Reshaping a nanobody against a CopG family protein

The starting design is a nanobody of 117 residues, and modeling finds no convincing way to seat it on its target, a ribbon-helix-helix protein of the CopG family from Actinomycetota. Every structure and every effect on binding described here is a computed estimate that has not been checked by experiment.

The target sequence is: MAGSKQFSVRVATPVFAALERRAREAGESRTALVERYIDEGLRLDAHPRIWFREAGAARRPAILGTRLDVWQVIETIRQNNNSVVEAAEYLEVPLGHVEACVGYYVEYKDEIDEWTAREQEAAEQAETAWRRSHELFA

The starting nanobody is: EVQLVESGGGLVQTGGSLRLSCTASGSLIEFNYLGWYRQVPGTQYELVAGITLVGRKFYEDSVKGRFTISRDNAKNTLYLQMNSLKPEDTGMYYCAGYDYWDNEYSWGQGTQVTVSS

Structure prediction before any mutation:
């Protein structure tokens, strides 16, 4: 059930200027950026081992300080007998980091499943390109 | 700047087996894709087998059932087990990896596989 609420806040002038600069750099409206910051900030409070990294054209939930995306950790669990312990061993990360990804996934399952589907489609397209073009190696 | 070094190539008779190894100077989990490619003189490179970070494997049709790709993250090593070798499998075999973060390919120097009739 979609809905929204409007509210107003007063921010210091330097903060507003930084927000405007960041919105221009990101190619987002100021409103969209504020909404994203609020959402991500609340998620970070609830899931302190997760962060949102920019990789390529997207912002991705990932294990803080790594290149491991939440969707990759979840799929690794599936590929390792649905075992968080085996996934942690495979990825060479602490068990607690894998458990943090599971906690995030429980709350944001649909978003992570969409990431998984999108990345699986992208991997299939990349494999096809590898098969058709030796220019990948020039 | 991860470097990849292949080994395990050689001369083998038809029906024989070889195991190729590819050792990385850094962690394999930094690659979103790893794969083995081969080139027969006078032809283009072709993907032989690939493996993703999460462990999904892909094979060229002509090697399915005969070749197995695998990885050992603790040893930073990618493997290609080649069974039931045919003369058509002769070529230079290369290990390659793709890093989404840097949008870069890493490519080894190759190891020669020769299958005699």
């Amino acid at each position: 059930m979609a809905g929204s609420k409007q509210f107003s806040v007063r921010v210091a002038t330097p903060v507003f200027a930084a927000l405007e600069r960041r919105a221009r750099e990101a190619g987002e409206s100021r409103t969209a950026l504020v909404e994203r910051y609020i959402d991500e900030g609340l998620r970070l409070d609830a899931h302190p081992r997760i962060w949102f990294r920019e990789a390529g054209a997207a912002r991705r939930p990932a294990i803080l300080g790594t290149r491991l995306d939440v969707w990759q950790v979840i799929e690794t669990i599936r590929q390792n007998n649905n075992s968080v312990v085996e996934a942690a061993e495979y990825l060479e990360v602490p068990l607690g980091h894998v458990e943090a990804c599971v906690g995030y996934y429980v709350e944001y399952k649909d978003e992570i499943d969409e990431w998984t589907a999108r990345e699986q489609e992208a991997a299939e397209q990349a494999e096809t390109a590898w098969r058709r073009s030796h220019e990948l190696f020039a | 700047e991860v470097q990849l070094v292949e080994s395990g190539g050689g001369l083998v008779q038809t029906g024989g087996s070889l195991r190729l190894s590819c050792t990385a100077s850094g962690s394999l989990i930094e690659f979103n894709y790893l794969g083995w490619y081969r080139q027969v003189p006078g032809t283009q490179y072709e993907l032989v087998a690939g493996i993703t970070l999460v462990g999904r494997k892909f094979y060229e049709d002509s090697v399915k059932g005969r070749f197995t790709i695998s990885r050992d993250n603790a040893k930073n090593t990618l493997y290609l087990q080649m069974n039931s070798l045919k003369p058509e499998d002769t070529g230079m075999y290369y290990c390659a990896g793709y890093d989404y973060w840097d949008n870069e390919y890493s490519w080894g120097q190759g190891t020669q596989v020769t299958v005699s009739s």

Residues are numbered sequentially along each chain, without an antibody numbering scheme. Each variant makes one substitution in the incumbent, the best design up to that point, and is compared with it.

The first variant is W101D, in CDR3, and predicted affinity rises. With tryptophan here, the nanobody has no reliable placement. With aspartate it settles onto the target, forming salt bridges to the target's Arg53 and Arg60, both in strands, and to Arg67 in a loop, while resting against Ala55 and Arg67. A cluster of arginines is a natural partner for a carboxylate, and this charge match probably anchors the complex. W101D is carried forward in the new incumbent.

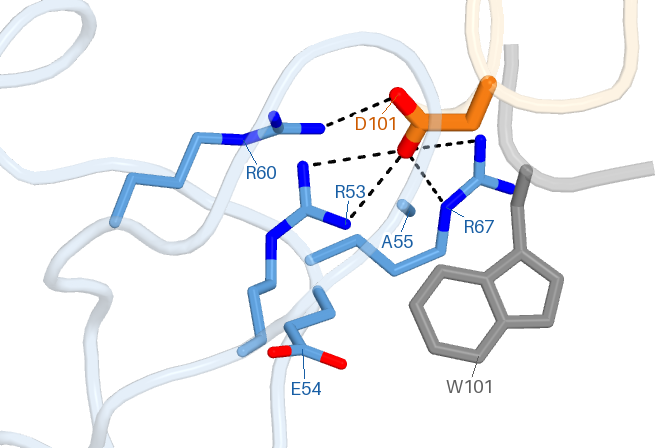
W101D near target Arg53, Ala55, Arg60 and Arg67, with the old side chain in gray, the new one in orange and target residues in blue. Each close-up shows one of several predicted models, with close polar atoms joined by dashes; some don't hold up in repeat predictions, and the text doesn't count them.

Next door, Y100F leaves predicted binding about level. The binder's Tyr100 hydrogen bonds to the backbone of target Ala123 and lies against Ala123 and Ala126 on a helix. Phenylalanine has no hydroxyl for that bond and only grazes target Glu119, and binder Leu47 also loses contact with target Arg131. The tyrosine's interactions appear to be worth little, though nothing is gained by removing them, so it stays.

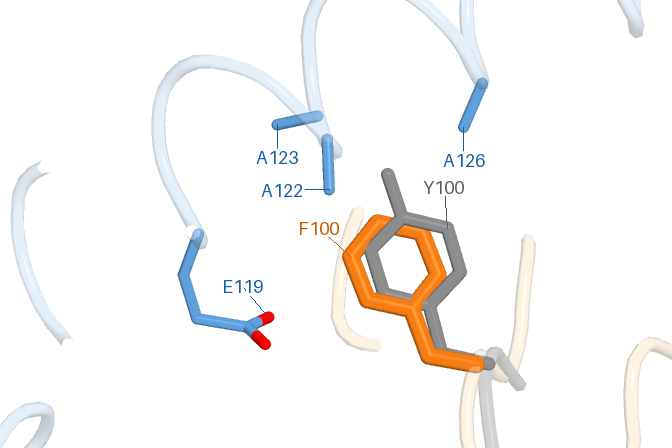
Y100F with target Glu119, Ala122, Ala123 and Ala126.

In CDR2, R56L scores about the same as the incumbent. The binder's Arg56 only brushes target Gln120, whereas leucine leans on target Gln79. Meanwhile binder Tyr100 stops packing against target Ala123. The new contact may simply offset the lost one, and the arginine is kept.

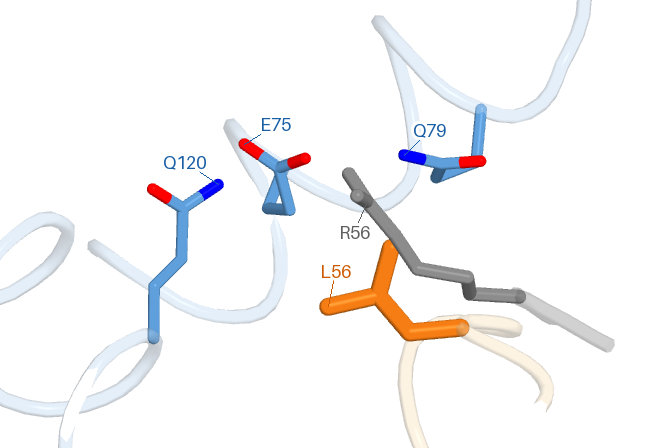
R56L with target Glu75, Gln79 and Gln120.

F58Y, also in CDR2, makes no real difference to predicted affinity. The binder's Phe58 rests on target Glu127, while tyrosine makes only glancing contact with Glu127 and Arg131 and finds no hydrogen bond for its hydroxyl. Binder Trp107 picks up target Trp130 and His134 as binder Tyr33 lets go of Trp130. This looks like a reshuffling along the helix, and it is not adopted.

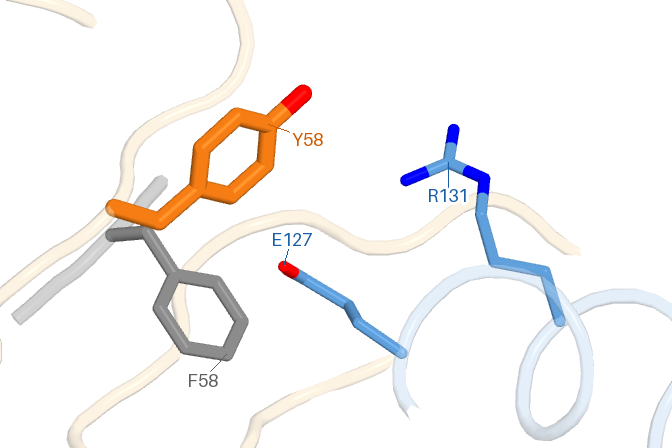
F58Y with target Glu127 and Arg131.

With G55L, in the same loop, predicted binding is stronger. The binder's Gly55 has no side chain and scarcely reaches target Tyr90. Leucine spans the gap and packs against the target's helical Gln79 and Tyr90, plausibly burying surface that glycine leaves uncovered. Other contacts shift too: binder Asn73 gains target Tyr90, binder Gln44 gains target Glu135 and binder Trp107 gains target His134, while binder Tyr100 loses target Ala123. Some of the benefit may therefore come from how the whole nanobody sits. The incumbent now carries W101D+G55L.

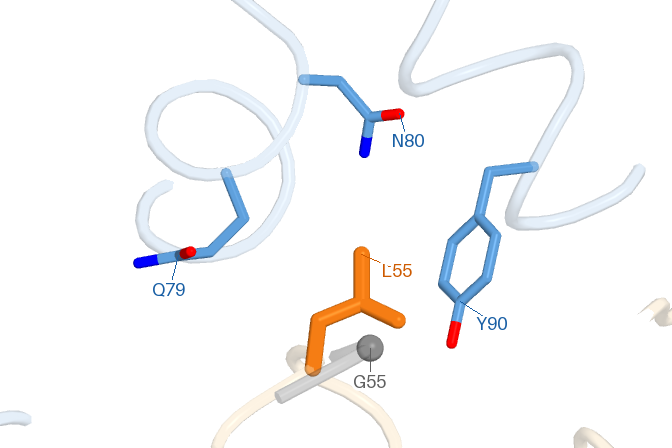
G55L with target Gln79, Asn80 and Tyr90.

A96I, at the base of CDR3, is neither a better nor a poorer predicted binder. The binder's small Ala96 touches target Trp130, but the bulkier isoleucine holds no consistent contact with the target, and binder Trp107 slips off target His134. A larger hydrophobic group does not automatically mean more packing. Alanine remains.

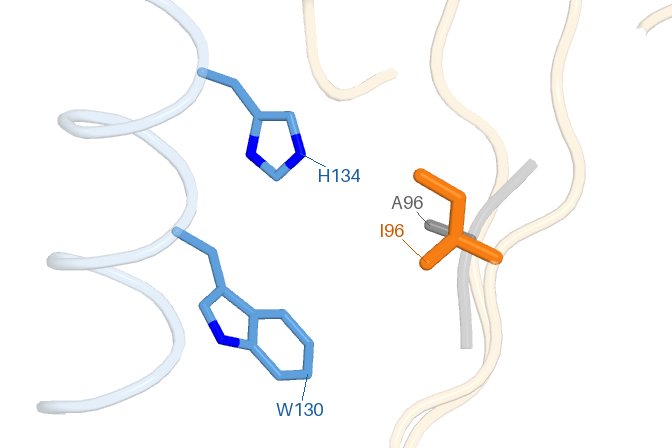
A96I with target Trp130 and His134.

Predicted affinity holds steady with I29V in CDR1. The binder's Ile29 skims target Tyr90, Leu91 and Glu92, and valine, one carbon shorter, skims only Tyr90 and Leu91. Binder Leu47 gains target Trp130 and binder Gln44 loses target Glu135. So light a contact probably has little to lose from a small trim, and the incumbent stands.

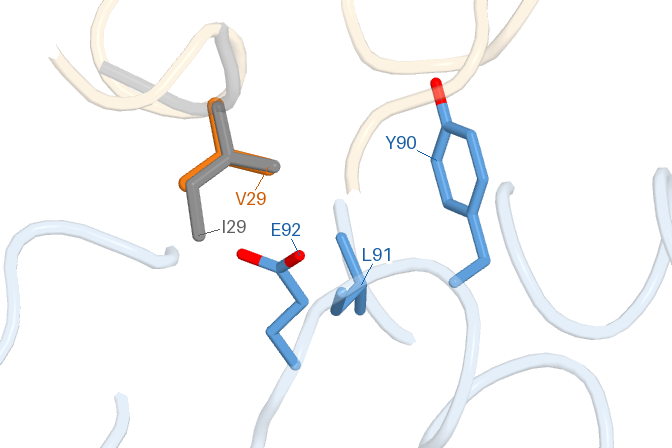
I29V with target Tyr90, Leu91 and Glu92.

L53G, in CDR2, is expected to be a far weaker binder. In the incumbent, Leu53 makes a backbone hydrogen bond to target Tyr90 and packs its side chain against target Leu91. With glycine, the nanobody no longer has a dependable placement at all. Glycine could in principle make the same backbone bond, so the likely cause is the missing hydrophobic side chain, perhaps together with a floppier loop. Leucine is retained.

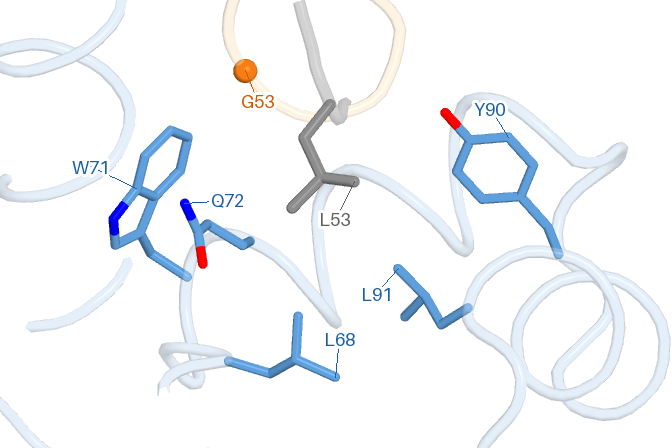
L53G laid onto the earlier design's pose, with target Leu68, Trp71, Gln72, Tyr90 and Leu91.

Back in CDR3, Y98W scores level with the incumbent. The binder's Tyr98 lies against target Trp130, and the larger tryptophan covers Ala126 as well. However, binder Tyr33 loses its own contact with target Trp130. The two binder residues may be sharing the same stretch of helix, so that one gains what the other gives up. The substitution is set aside.

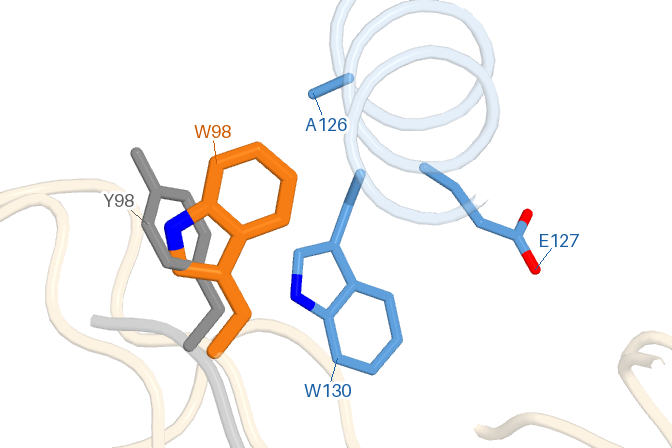
Y98W with target Ala126, Glu127 and Trp130.

With L53Y, predicted affinity falls sharply. In place of the CDR2 leucine's backbone bond to target Tyr90 and its packing on Leu91, there is again no trustworthy arrangement of the complex. Taken with the glycine result, this suggests a site that needs filling but has limited room, where a medium aliphatic side chain fits and a long, polar-tipped ring does not. The binder keeps Leu53.

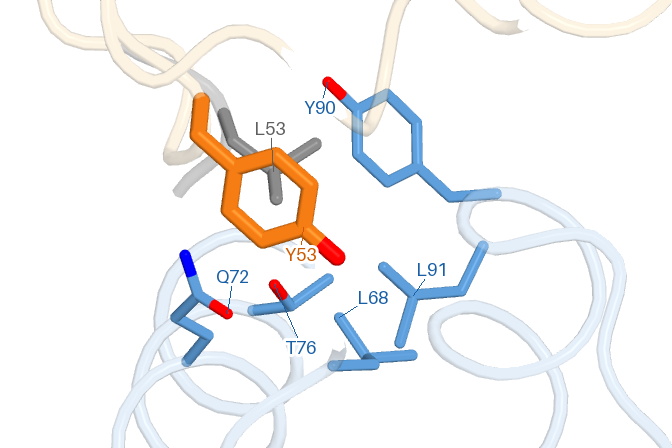
L53Y with target Leu68, Gln72, Thr76, Tyr90 and Leu91.

F58L brings no appreciable change in predicted binding. Leucine keeps the phenylalanine's contact with target Glu127 and adds Trp130, while binder Gln44 parts from target Glu135. Since phenylalanine, tyrosine and leucine all fare alike, this CDR2 position does not seem to need a ring. The incumbent is unchanged.

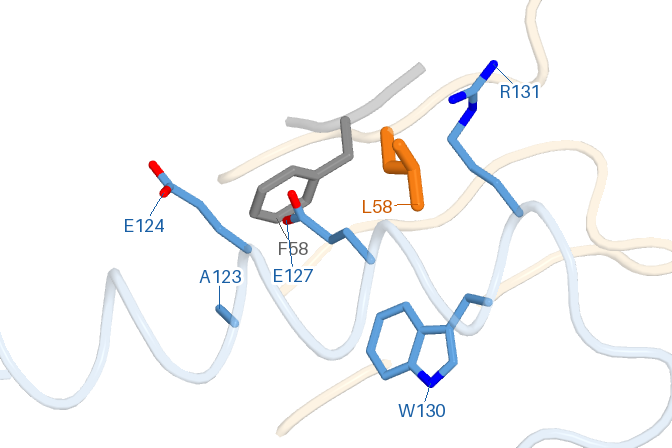
F58L with target Ala123, Glu124, Glu127, Trp130 and Arg131.

Y98F is expected to bind about as well as the incumbent. Phenylalanine preserves the tyrosine's packing on target Trp130 and also reaches Ala126, while binder Phe58 comes away from target Glu127. The hydroxyl appears dispensable, and each aromatic tried at this CDR3 position serves about equally. Tyrosine stays.

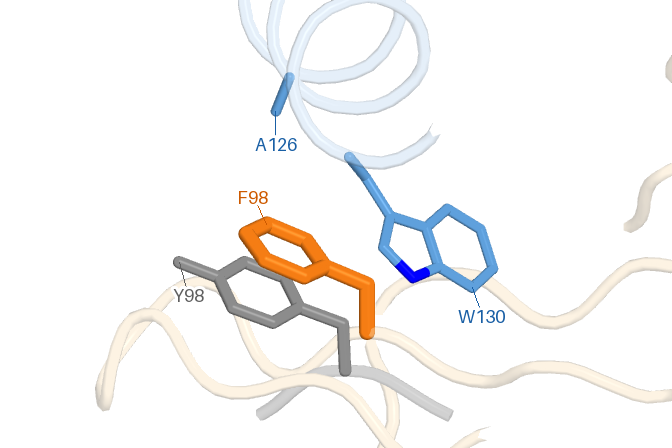
Y98F with target Ala126 and Trp130.

D101S scores below the incumbent. At this stage the binder's Asp101 forms salt bridges with target Arg53 and Arg67 and packs against Arg67. Serine manages only a hydrogen bond to Arg67, and binder Gln44 loses target Glu135. That distant contact also disappears in variants that score level, so the lost charge is the likelier explanation. Being small and polar is apparently not enough among these arginines, and aspartate is kept.

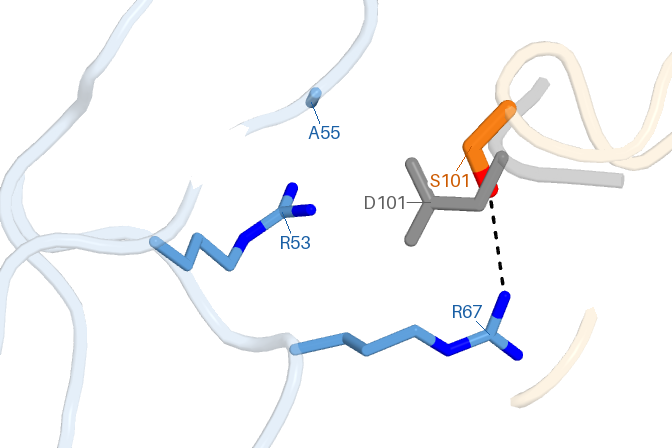
D101S with target Arg53, Ala55 and Arg67.

Y100K is a better predicted binder. In the incumbent, Tyr100 has only a faint contact with target Ala126. Lysine lies against the target's loop residue Gly56 and forms a salt bridge with Glu119 on the helix, and binder Asp101 regains its salt bridge to target Arg60. Phenylalanine at this position approaches Glu119 without benefit, so the positive charge on a long, flexible chain is probably what helps. The incumbent becomes W101D+G55L+Y100K.

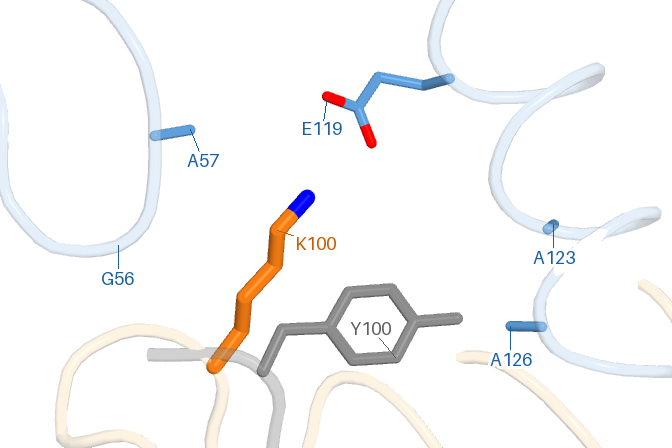
Y100K with target Gly56, Ala57, Glu119, Ala123 and Ala126.

In CDR1, Y33W leaves predicted affinity roughly where it is. The binder's Tyr33 packs along target Ala123, Ala126 and Trp130, whereas tryptophan keeps no lasting contact with the target. The contacts do not explain why this loss costs so little. Tyrosine is retained.

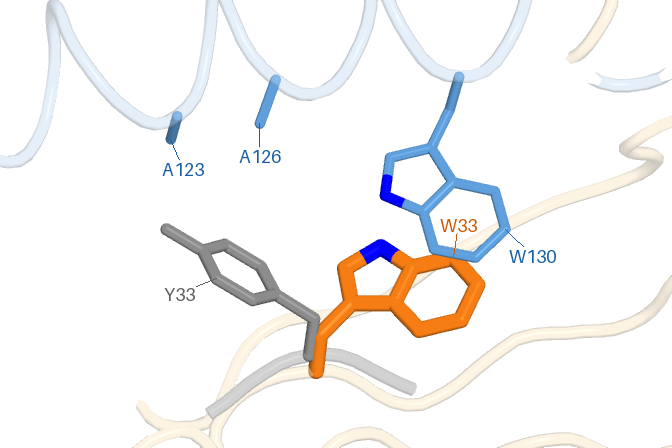
Y33W with target Ala123, Ala126 and Trp130.

K100R scores on a par with the incumbent. Arginine reproduces the lysine's packing on target Gly56 and its salt bridge to Glu119. Binder Leu47 gains target Glu127 and binder Trp107 gains target Trp130, with no clear benefit. The tie supports the idea that this position needs a positive charge with enough reach, and lysine stays.

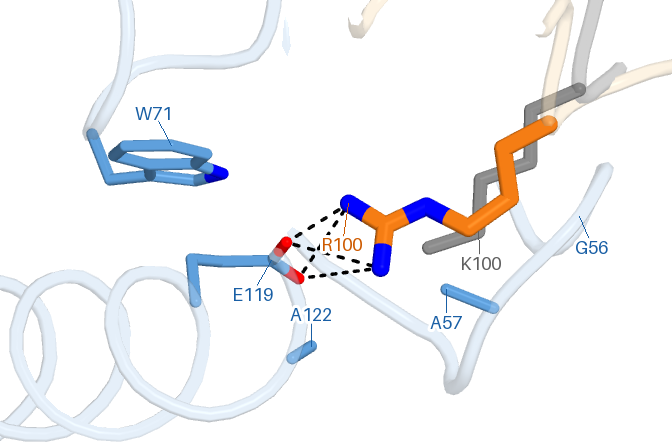
K100R with target Gly56, Ala57, Trp71, Glu119 and Ala122.

The best design overall is W101D+G55L+Y100K. It is expected to be a far stronger binder than the starting nanobody, although its modeled interface is only moderately certain.

Its sequence is: EVQLVESGGGLVQTGGSLRLSCTASGSLIEFNYLGWYRQVPGTQYELVAGITLVLRKFYEDSVKGRFTISRDNAKNTLYLQMNSLKPEDTGMYYCAGYDKDDNEYSWGQGTQVTVSS

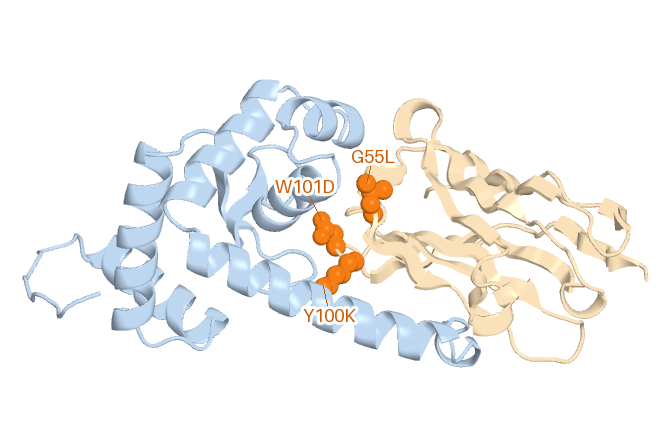
The whole final complex, with the target in pale blue, the binder in pale orange and the side chains that differ from the start as orange spheres.

For this target, the predictions favor matched charges in CDR3. Binder position 101 wants a negative side chain facing the target's Arg53, Arg60 and Arg67, and binder Glu30, Asp99 and Asp102 also pair with Arg67 in the final model, though their contributions are untested. Position 100 wants a long positive side chain, lysine or arginine, to reach target Glu119.

In CDR2, the predictions favor aliphatic packing around target Tyr90, with leucine at binder position 53 and another at position 55 reaching Gln79. The final model adds support from binder Val54 against target Trp71, Gln72 and Glu75, and from framework Arg71 and Asn73, which hydrogen bond to target Tyr90. Binder Arg56 ends up paired with target Glu124 and Glu127, but it is varied only before those salt bridges appear, so their value is unknown.

The target helix around Trp130 is covered largely by aromatic and hydrophobic binder residues and seems tolerant: the substitutions tried at binder positions 33, 58, 96 and 98 rearrange contacts without shifting predicted affinity. What the predictions advise against is a neutral residue such as tryptophan or serine at position 101, an uncharged ring at 100, a bare glycine at 55 and, above all, replacing the leucine at 53 with something as small as glycine or as bulky as tyrosine.